User: What surface does this nanobody cover on its target, a carbohydrate-binding protein?
Target: MRKSIVSASNAGASPEVGEWLDLDSVARVEITSEDPAFPIEHALGKDVTTGWRASMTGPQIVRLLFDAPLAIRRIQLHFVDKVSERSQEFAVFAGEVGELGEVVRQQWNFSPHGTTEESEDYTVDLRDVTVLELRIDPDRSHDPKQSRHHASLQRLRLA
Starting nanobody: DVQLVESGGGLVQPGGSLRLSCAASGRWFDLLDMGWFRQAPGKEREFVVAITPGGSTYDAVSLEGRFTISRDNAKNTVYLQINSLRPEDTAVYYCASDFFLPEPGLSVKNNYYYWGQGTLVTVSS

This is the structural model for those sequences.
């Protein structure tokens, strides 16, 4: 027997999750790289898995190309890194080909002995979207003498 | 993986002109902000000019418009036209790029991830 609880608190009070777009059914994805053990499907699919990891160090792009224009009212992102000390920045661009605008931009410091996860949940009002790009710089220091970092993405969901 | 290769440097006379090229590898050129920087001996690398994916340009005011950037997306190439060359323009010229820059960050060298190895321009006196 299914039931819904509606309140204004944590996960038990959250709206029903079934509002998320099924990205596999509405979009194609283009990416700059992926580690075969951590393919992009692990960050975009219905099930929580291991996420996506870039196979190259440095900045990366995850681009969604929607089959038809759609509205986007919510962007949810989750990043996990339990091993690296790094200052990540990401930005989301969305719109039509050739006419993308910046939607959000966020910086986050990962530390193995501090913060190892970043969760972002944005309320937006995007209309007639055909392209959404997540652009990730895994470390703003750009220091060639330090270890180079791979971008990763645990989850991207859109509503 | 973006790789940048500058060319076109060399010895020029004062008052002359020179065009530098920066060839970029990779499939994502149309998303790149592209910039030119220069470094004279003993000095810090300084901003010259940049161009966005949409073609908007930004230049260092101190260079008095003598430096013009353009891009050719079909050839994955950016050009730097240098006019009215002066001895103080002698430097190694570097191409830089990134697809992540906010507009005010185009003149900030530390915001660029990808760099070429440079091409030397010498203006004889």
């Amino acid at each position: 027997m299914r039931k819904s609880i509606v309140s204004a608190s944590n996960a038990g009070a959250s709206p029903e999750v079934g509002e998320w777009l099924d990205l596999d059914s509405v979009a194609r994805v283009e990416i700059t790289s992926e580690d075969p053990a951590f393919p992009i499907e692990h960050a975009l699919g219905k099930d929580v898995t291991t996420g996506w990891r870039a196979s190259m160090t440095g900045p990366q792009i995850v681009r969604l190309l929607f089959d038809a224009p759609l509205a986007i009212r919510r962007i949810q992102l989750h990043f996990v890194d339990k091993v690296s000390e790094r200052s990540q920045e990401f930005a989301v661009f969305a719109g039509e080909v050739g006419e993308l605008g910046e939607v959000v931009r966020q910086q986050w410091n990962f530390s193995p002995h501090g913060t190892t996860e970043e969760s972002e949940d944005y309320t937006v009002d995007l209309r007639d979207v055909t392209v959404l790009e997540l652009r990730i710089d895994p470390d703003r220091s750009h220091d060639p003498k330090q270890s180079r970092h791979h971008a990763s993405l645990q989850r991207l969901r859109l509503a | 993986d973006v790789q940048l290769v500058e060319s076109g440097g060399g010895l020029v006379q004062p008052g002359g002109s020179l065009r530098l090229s920066c060839a970029a590898s990779g499939r994502w050129f149309d998303l790149l902000d592209m910039g030119w920087f220069r470094q004279a001996p003993g000095k810090e690398r300084e901003f010259v000019v940049a161009i966005t994916p949409g073609g908007s340009t930004y230049d260092a005011v101190s260079l008095e418009g003598r430096f013009t950037i353009s891009r050719d997306n079909a050839k994955n190439t950016v050009y730097l036209q240098i006019n009215s060359l002066r001895p103080e323009d002698t430097a190694v010229y570097y191409c830089a790029s990134d697809f992540f820059l906010p507009e005010p960050g185009l003149s900030v060298k530390n915001n660029y991830y990808y760099w070429g190895q440079g091409t030397l321009v010498t203006v004889s006196s």

Model: It covers strands bearing Glu30, Ile61, Arg63, Glu89, Arg105 and Arg135, and loops bearing Pro59 and His142. Numbering is sequential along each chain. Structures and binding effects alike are computed, so they may be mistaken.

User: What does L101P do to the nanobody? Its CDR3 Leu101 only grazes target Arg105.

Model: Predicted binding is essentially unchanged, so the starting design remains the incumbent. Pro101 takes over a backbone hydrogen bond to Arg105 from binder Phe100. Binder Glu103 pairs with Arg105 but nears target Glu89, so gains and losses may cancel.

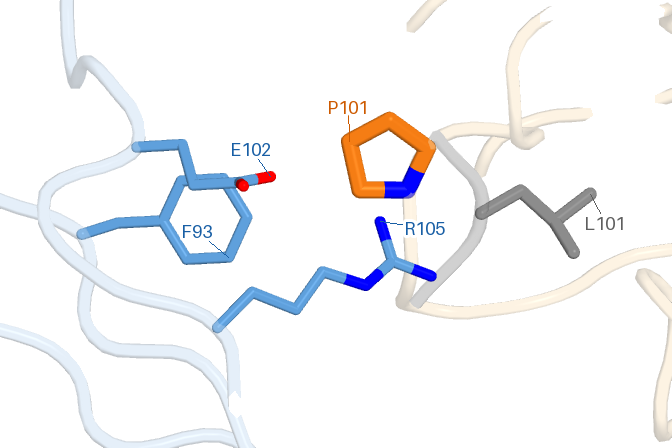
L101P beside target Arg105, with the old side chain gray, the new orange and target residues blue. Each close-up shows one of several predicted models, with close polar atoms joined by dashes; the discussion ignores those that don't recur across predictions.

User: And R27I+F99Q+F100A? CDR1's Arg27 salt-bridges target Glu30. In CDR3, Phe99 lies against target Pro59, Gln60 and Ile61, and Phe100 against Glu89 to Ala91 and Arg135 to Asp137.

Model: This mutant ranks far worse, with no reliable placement on the target. Losing two rings and a charge pair probably removes too much, though their shares are unknown.

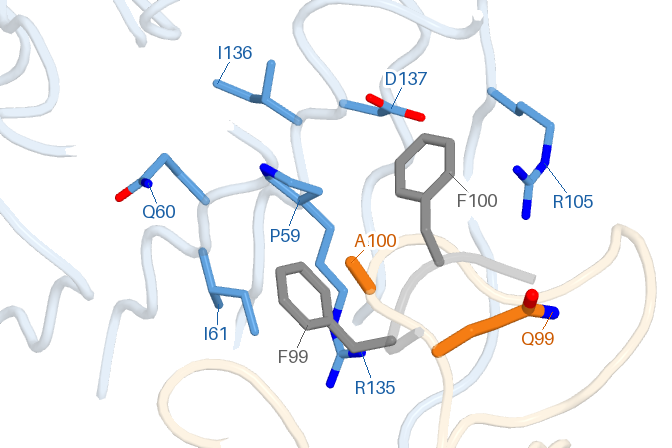
F99Q and F100A near target Pro59, Ile61 and Arg135.

User: What about L31M+F100L+Y113M? Besides Phe100, it replaces CDR1's Leu31, against target Glu133, and CDR3's Tyr113, against target Gly58, Pro59 and His142.

Model: It scores far below the incumbent, and its position is uncertain. All three replacements are hydrophobic, so shape may matter as well as greasiness.

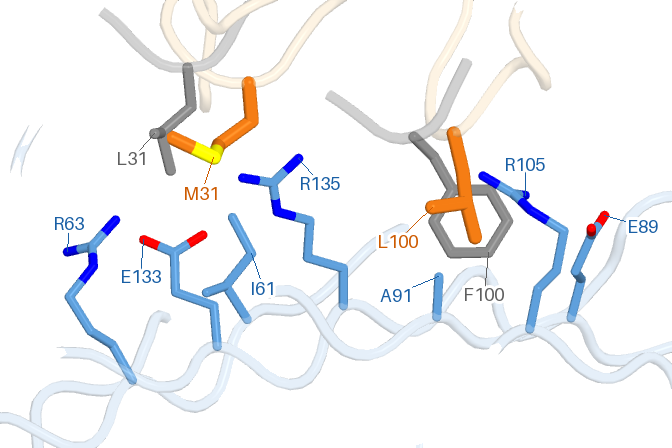
L31M and F100L near target Glu133, Arg105 and Arg135.

User: How does R27Y+W28Q fare? Next to Arg27, CDR1's Trp28 covers target Glu30, Thr32, Ile61 and Arg63.

Model: It is predicted to weaken binding greatly, and no dependable complex emerges. Tyrosine cannot form the salt bridge, and glutamine lacks tryptophan's broad face; either could matter.

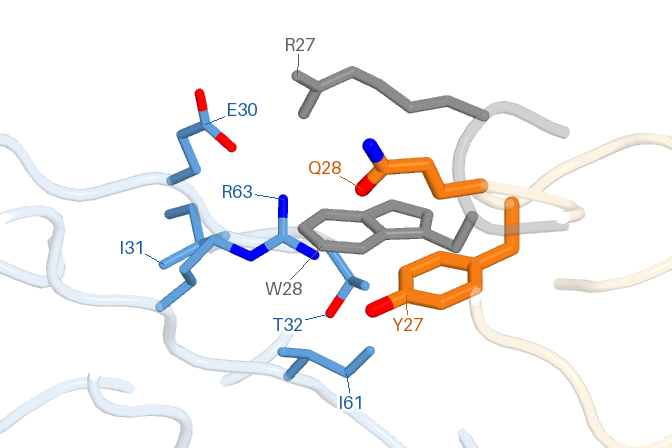
R27Y+W28Q overlaid on the incumbent's pose, near target Glu30, Ile61 and Arg63.

User: What about F100M alone? Phe100 also makes that backbone bond to target Arg105.

Model: It ranks better and becomes the incumbent. Met100 keeps the bond and all the packing partners except Ala91. A flexible, unbranched chain may fit among the target's long charged side chains more easily than a rigid ring.

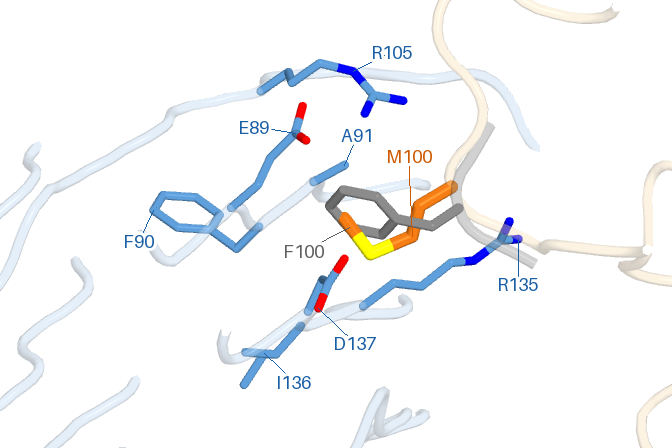
F100M among target Glu89, Arg105 and Arg135.

User: Next is L101P+P102I+Y113V. Leu101 and Pro102 just brush target Arg105, while Tyr113 rests on the Pro59 and His142 loops.

Model: The mutant comes out far behind in the prediction, without a trustworthy pose. L101P was tolerated earlier, which casts suspicion on losing Pro102's rigidity or Tyr113's ring.

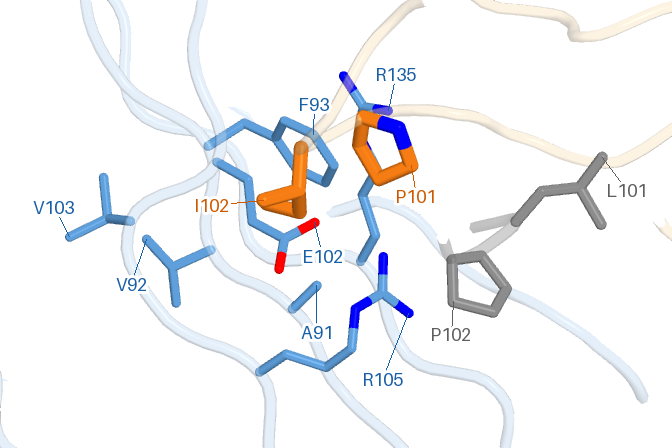
L101P and P102I overlaid on the incumbent's pose, near target Phe93 and Arg105.

User: And W28F+F99M? Trp28 now touches target Thr32, Ile61 and Arg63; Phe99 touches Pro59, Ile61 and Arg135.

Model: It scores far below the incumbent. Phe28 reaches only Thr32, and Met99 packs only against Ile61, though its backbone still bonds to Arg135. Both replacements seem to cover too little surface.

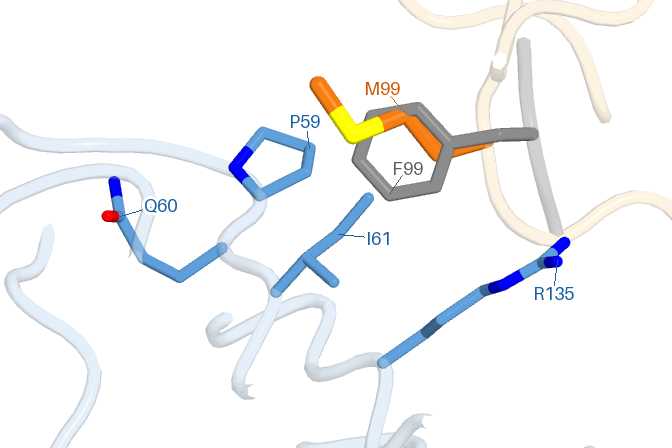
F99M near target Pro59, Ile61 and Arg135.

User: What follows from M100P+N110R+Y114H? Met100 sits by target Arg135, Asn110 has a backbone bond to target His142, and Tyr114 skims target Pro59.

Model: Predicted binding weakens sharply, with no convincing placement. Proline restricts the backbone and lacks methionine's reach, a plausible but unisolated cause.

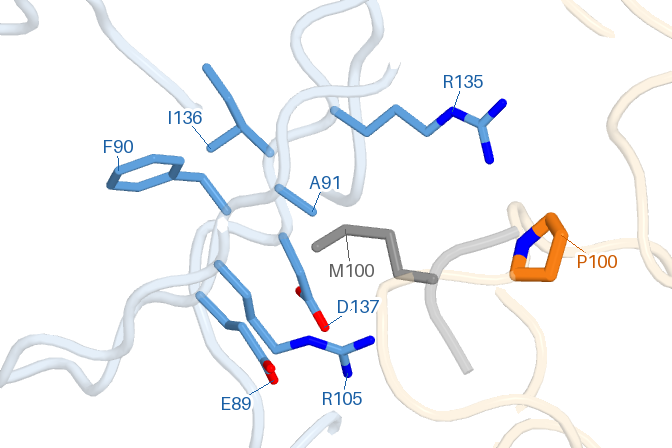
M100P near target Glu89, Arg105 and Arg135.

User: How about W28S+M100Y, replacing the residues against target Ile61 and Glu89, respectively?

Model: It ranks far worse, and the pose is unresolved. Serine probably leaves Trp28's patch bare, and tyrosine may crowd the other site.

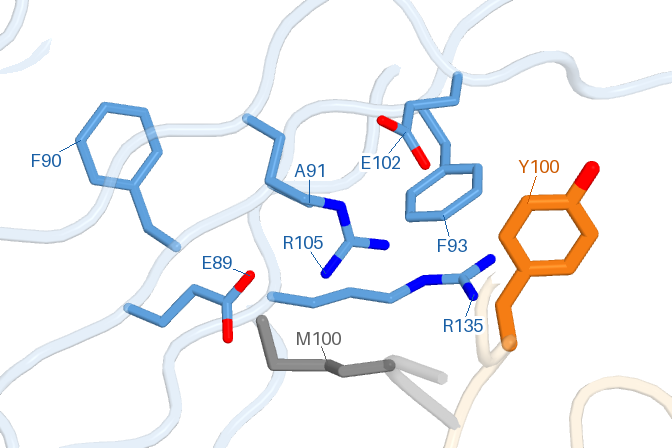
M100Y overlaid on the incumbent's pose, near target Glu89, Ala91 and Arg105.

User: And Y113L by itself, where tyrosine meets target Gly58, Pro59 and His142?

Model: This one mutation is predicted to weaken binding greatly, leaving no credible pose. A flat ring probably suits the proline and histidine better than branched leucine. Losing it could also explain the earlier Met113 and Val113 outcomes.

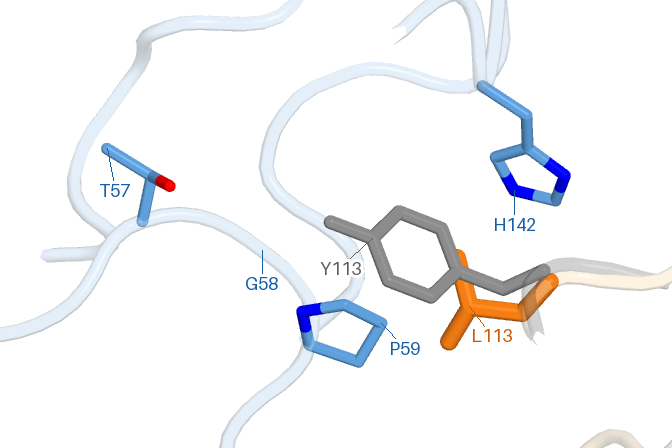
Y113L overlaid on the incumbent's pose, near target Pro59 and His142.

User: What about L31V+N110R? Leu31 contacts target Glu133, and Asn110 bonds to target His142.

Model: The pair comes out ahead in the prediction and is carried forward. Val31 packs against Ile61, Arg110 salt-bridges Glu89 despite nearby Arg105, and binder Asp30 pairs with target Arg63. Tyr113 loses Gly58. Better charge pairing may help, but neither mutation can be credited alone.

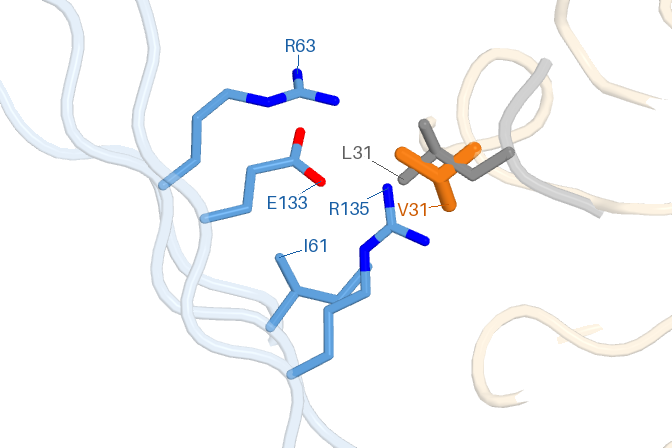
L31V near target Ile61, Arg63 and Glu133.

User: Then D30N, at the aspartate paired with target Arg63?

Model: It ranks about level, so the incumbent stays. Asn30 makes no lasting contact, and binder Val31 leaves Ile61. The salt bridge apparently contributes little.

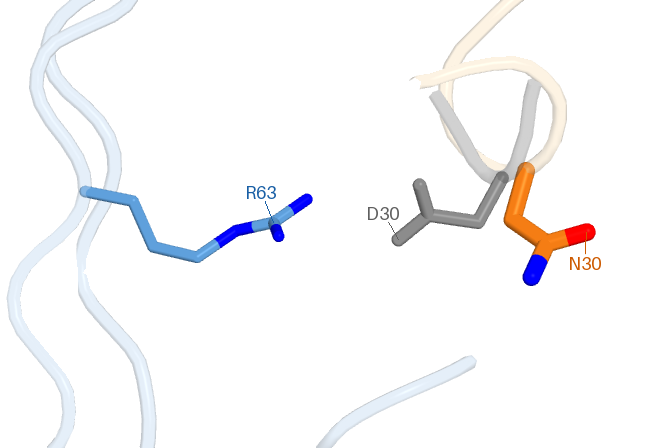
D30N beside target Arg63.

User: And D30S+P102S+Y113I? These residues touch target Arg63, Arg105, and Pro59 with His142, respectively.

Model: The mutant scores far below the incumbent. Ser30 loses its partner, Ser102 hydrogen-bonds to target Glu102, and Ile113 keeps both neighbors. Binder Phe99 and Met100 lose Gln60 and Ile136, respectively. Losing the ring or proline may unsettle CDR3.

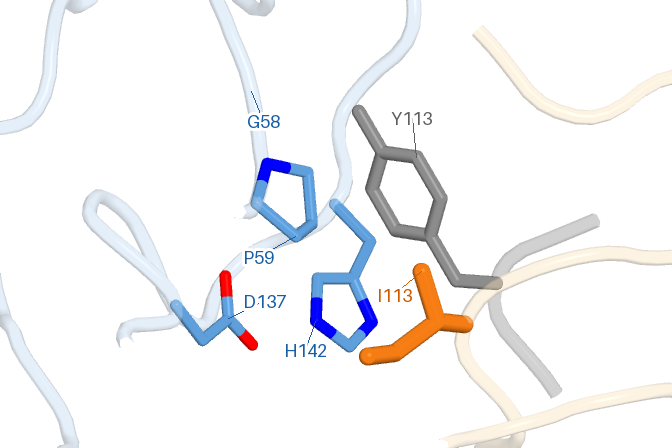
Y113I near target Pro59 and His142.

User: What of D30N+M100I+Y113L, at the contacts with target Arg63, Arg135 and Pro59?

Model: It ranks far worse and has no reliable pose. Y113L alone did likewise, so this says little about isoleucine at 100.

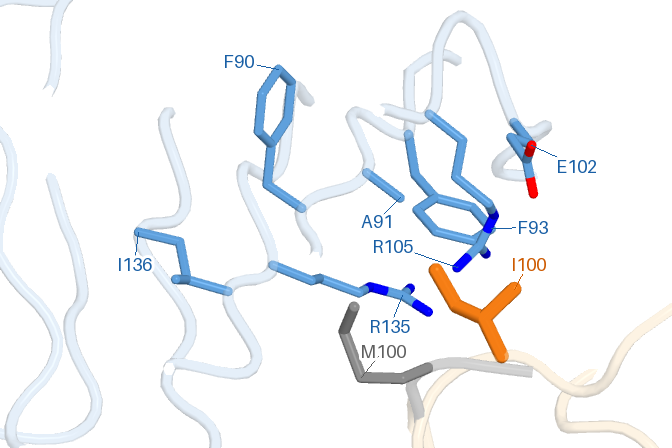
M100I overlaid on the incumbent's pose, near target Arg105 and Arg135.

User: How does P53S+D98L+K109A do? Pro53 is in CDR2, Asp98 and Lys109 in CDR3, and none steadily touches the target.

Model: It is predicted to strengthen binding and becomes the incumbent. Leu98 packs against target Pro59, while Ser53 and Ala109 make no steady contact. Binder Arg110 and Tyr112 gain backbone bonds to His142, and Tyr113 regains Gly58. Arg110 leaves Glu89 and Arg105, and Val31 leaves Ile61. Leucine plausibly suits the nonpolar proline better than aspartate, but its share is not isolated.

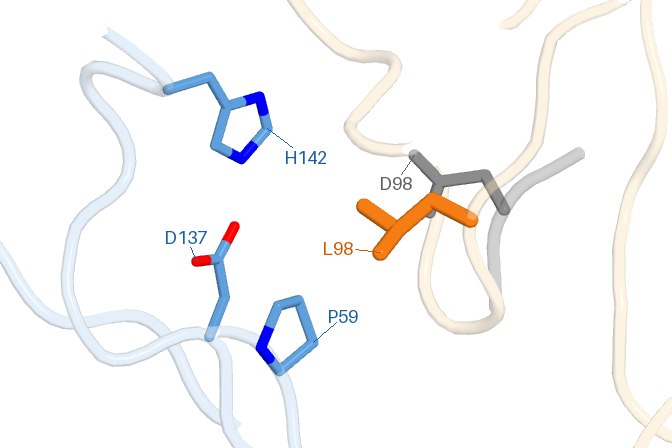
D98L near target Pro59, Asp137 and His142.

User: And Y112I, where CDR3's Tyr112 has that backbone bond to target His142?

Model: It comes out far behind in the prediction. Ile112 hardly reaches His142, Leu98 leaves Pro59, and Phe99 loses Gln60 and its bond to Arg135. New packing, of Phe99 on target Ile136 and Asp137 and Val31 on Ile61, does not compensate. The tyrosine may support the loop's shape.

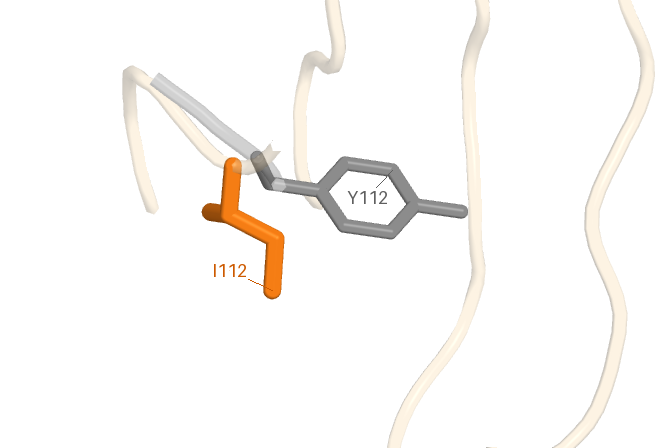
Y112I, with no target residue near enough to draw.

User: Which design is best overall?

Model: The one carrying L31V+P53S+D98L+F100M+K109A+N110R, which ranks far better than the start and has a confidently predicted interface.
Final nanobody: DVQLVESGGGLVQPGGSLRLSCAASGRWFDVLDMGWFRQAPGKEREFVVAITSGGSTYDAVSLEGRFTISRDNAKNTVYLQINSLRPEDTAVYYCASLFMLPEPGLSVARNYYYWGQGTLVTVSS

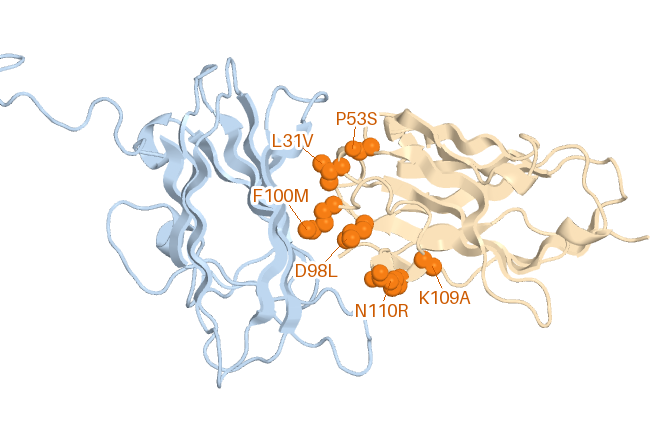
The final complex, with the target pale blue, the binder pale orange and the changed side chains as orange spheres.

User: What does this target want from a binder?

Model: The predictions favor broad aromatic cover around target Ile61 and Pro59, supplied by binder Trp28, Phe99 and Tyr113, with nonpolar Leu98 alongside. They prefer flexible methionine to phenylalanine at binder position 100, between target Glu89 and Arg135. Backbone bonds run from Phe99 to target Arg135, from Met100 to Arg105, and from Arg110 and Tyr112 to His142. Binder Asp30's charge and Leu101 look negotiable.

They disfavor branched aliphatic replacements for Tyr112 and Tyr113, the clearest warnings because each was tested alone. Shrinking Trp28 or replacing Phe99 also looks risky, though that evidence comes only from combined mutations.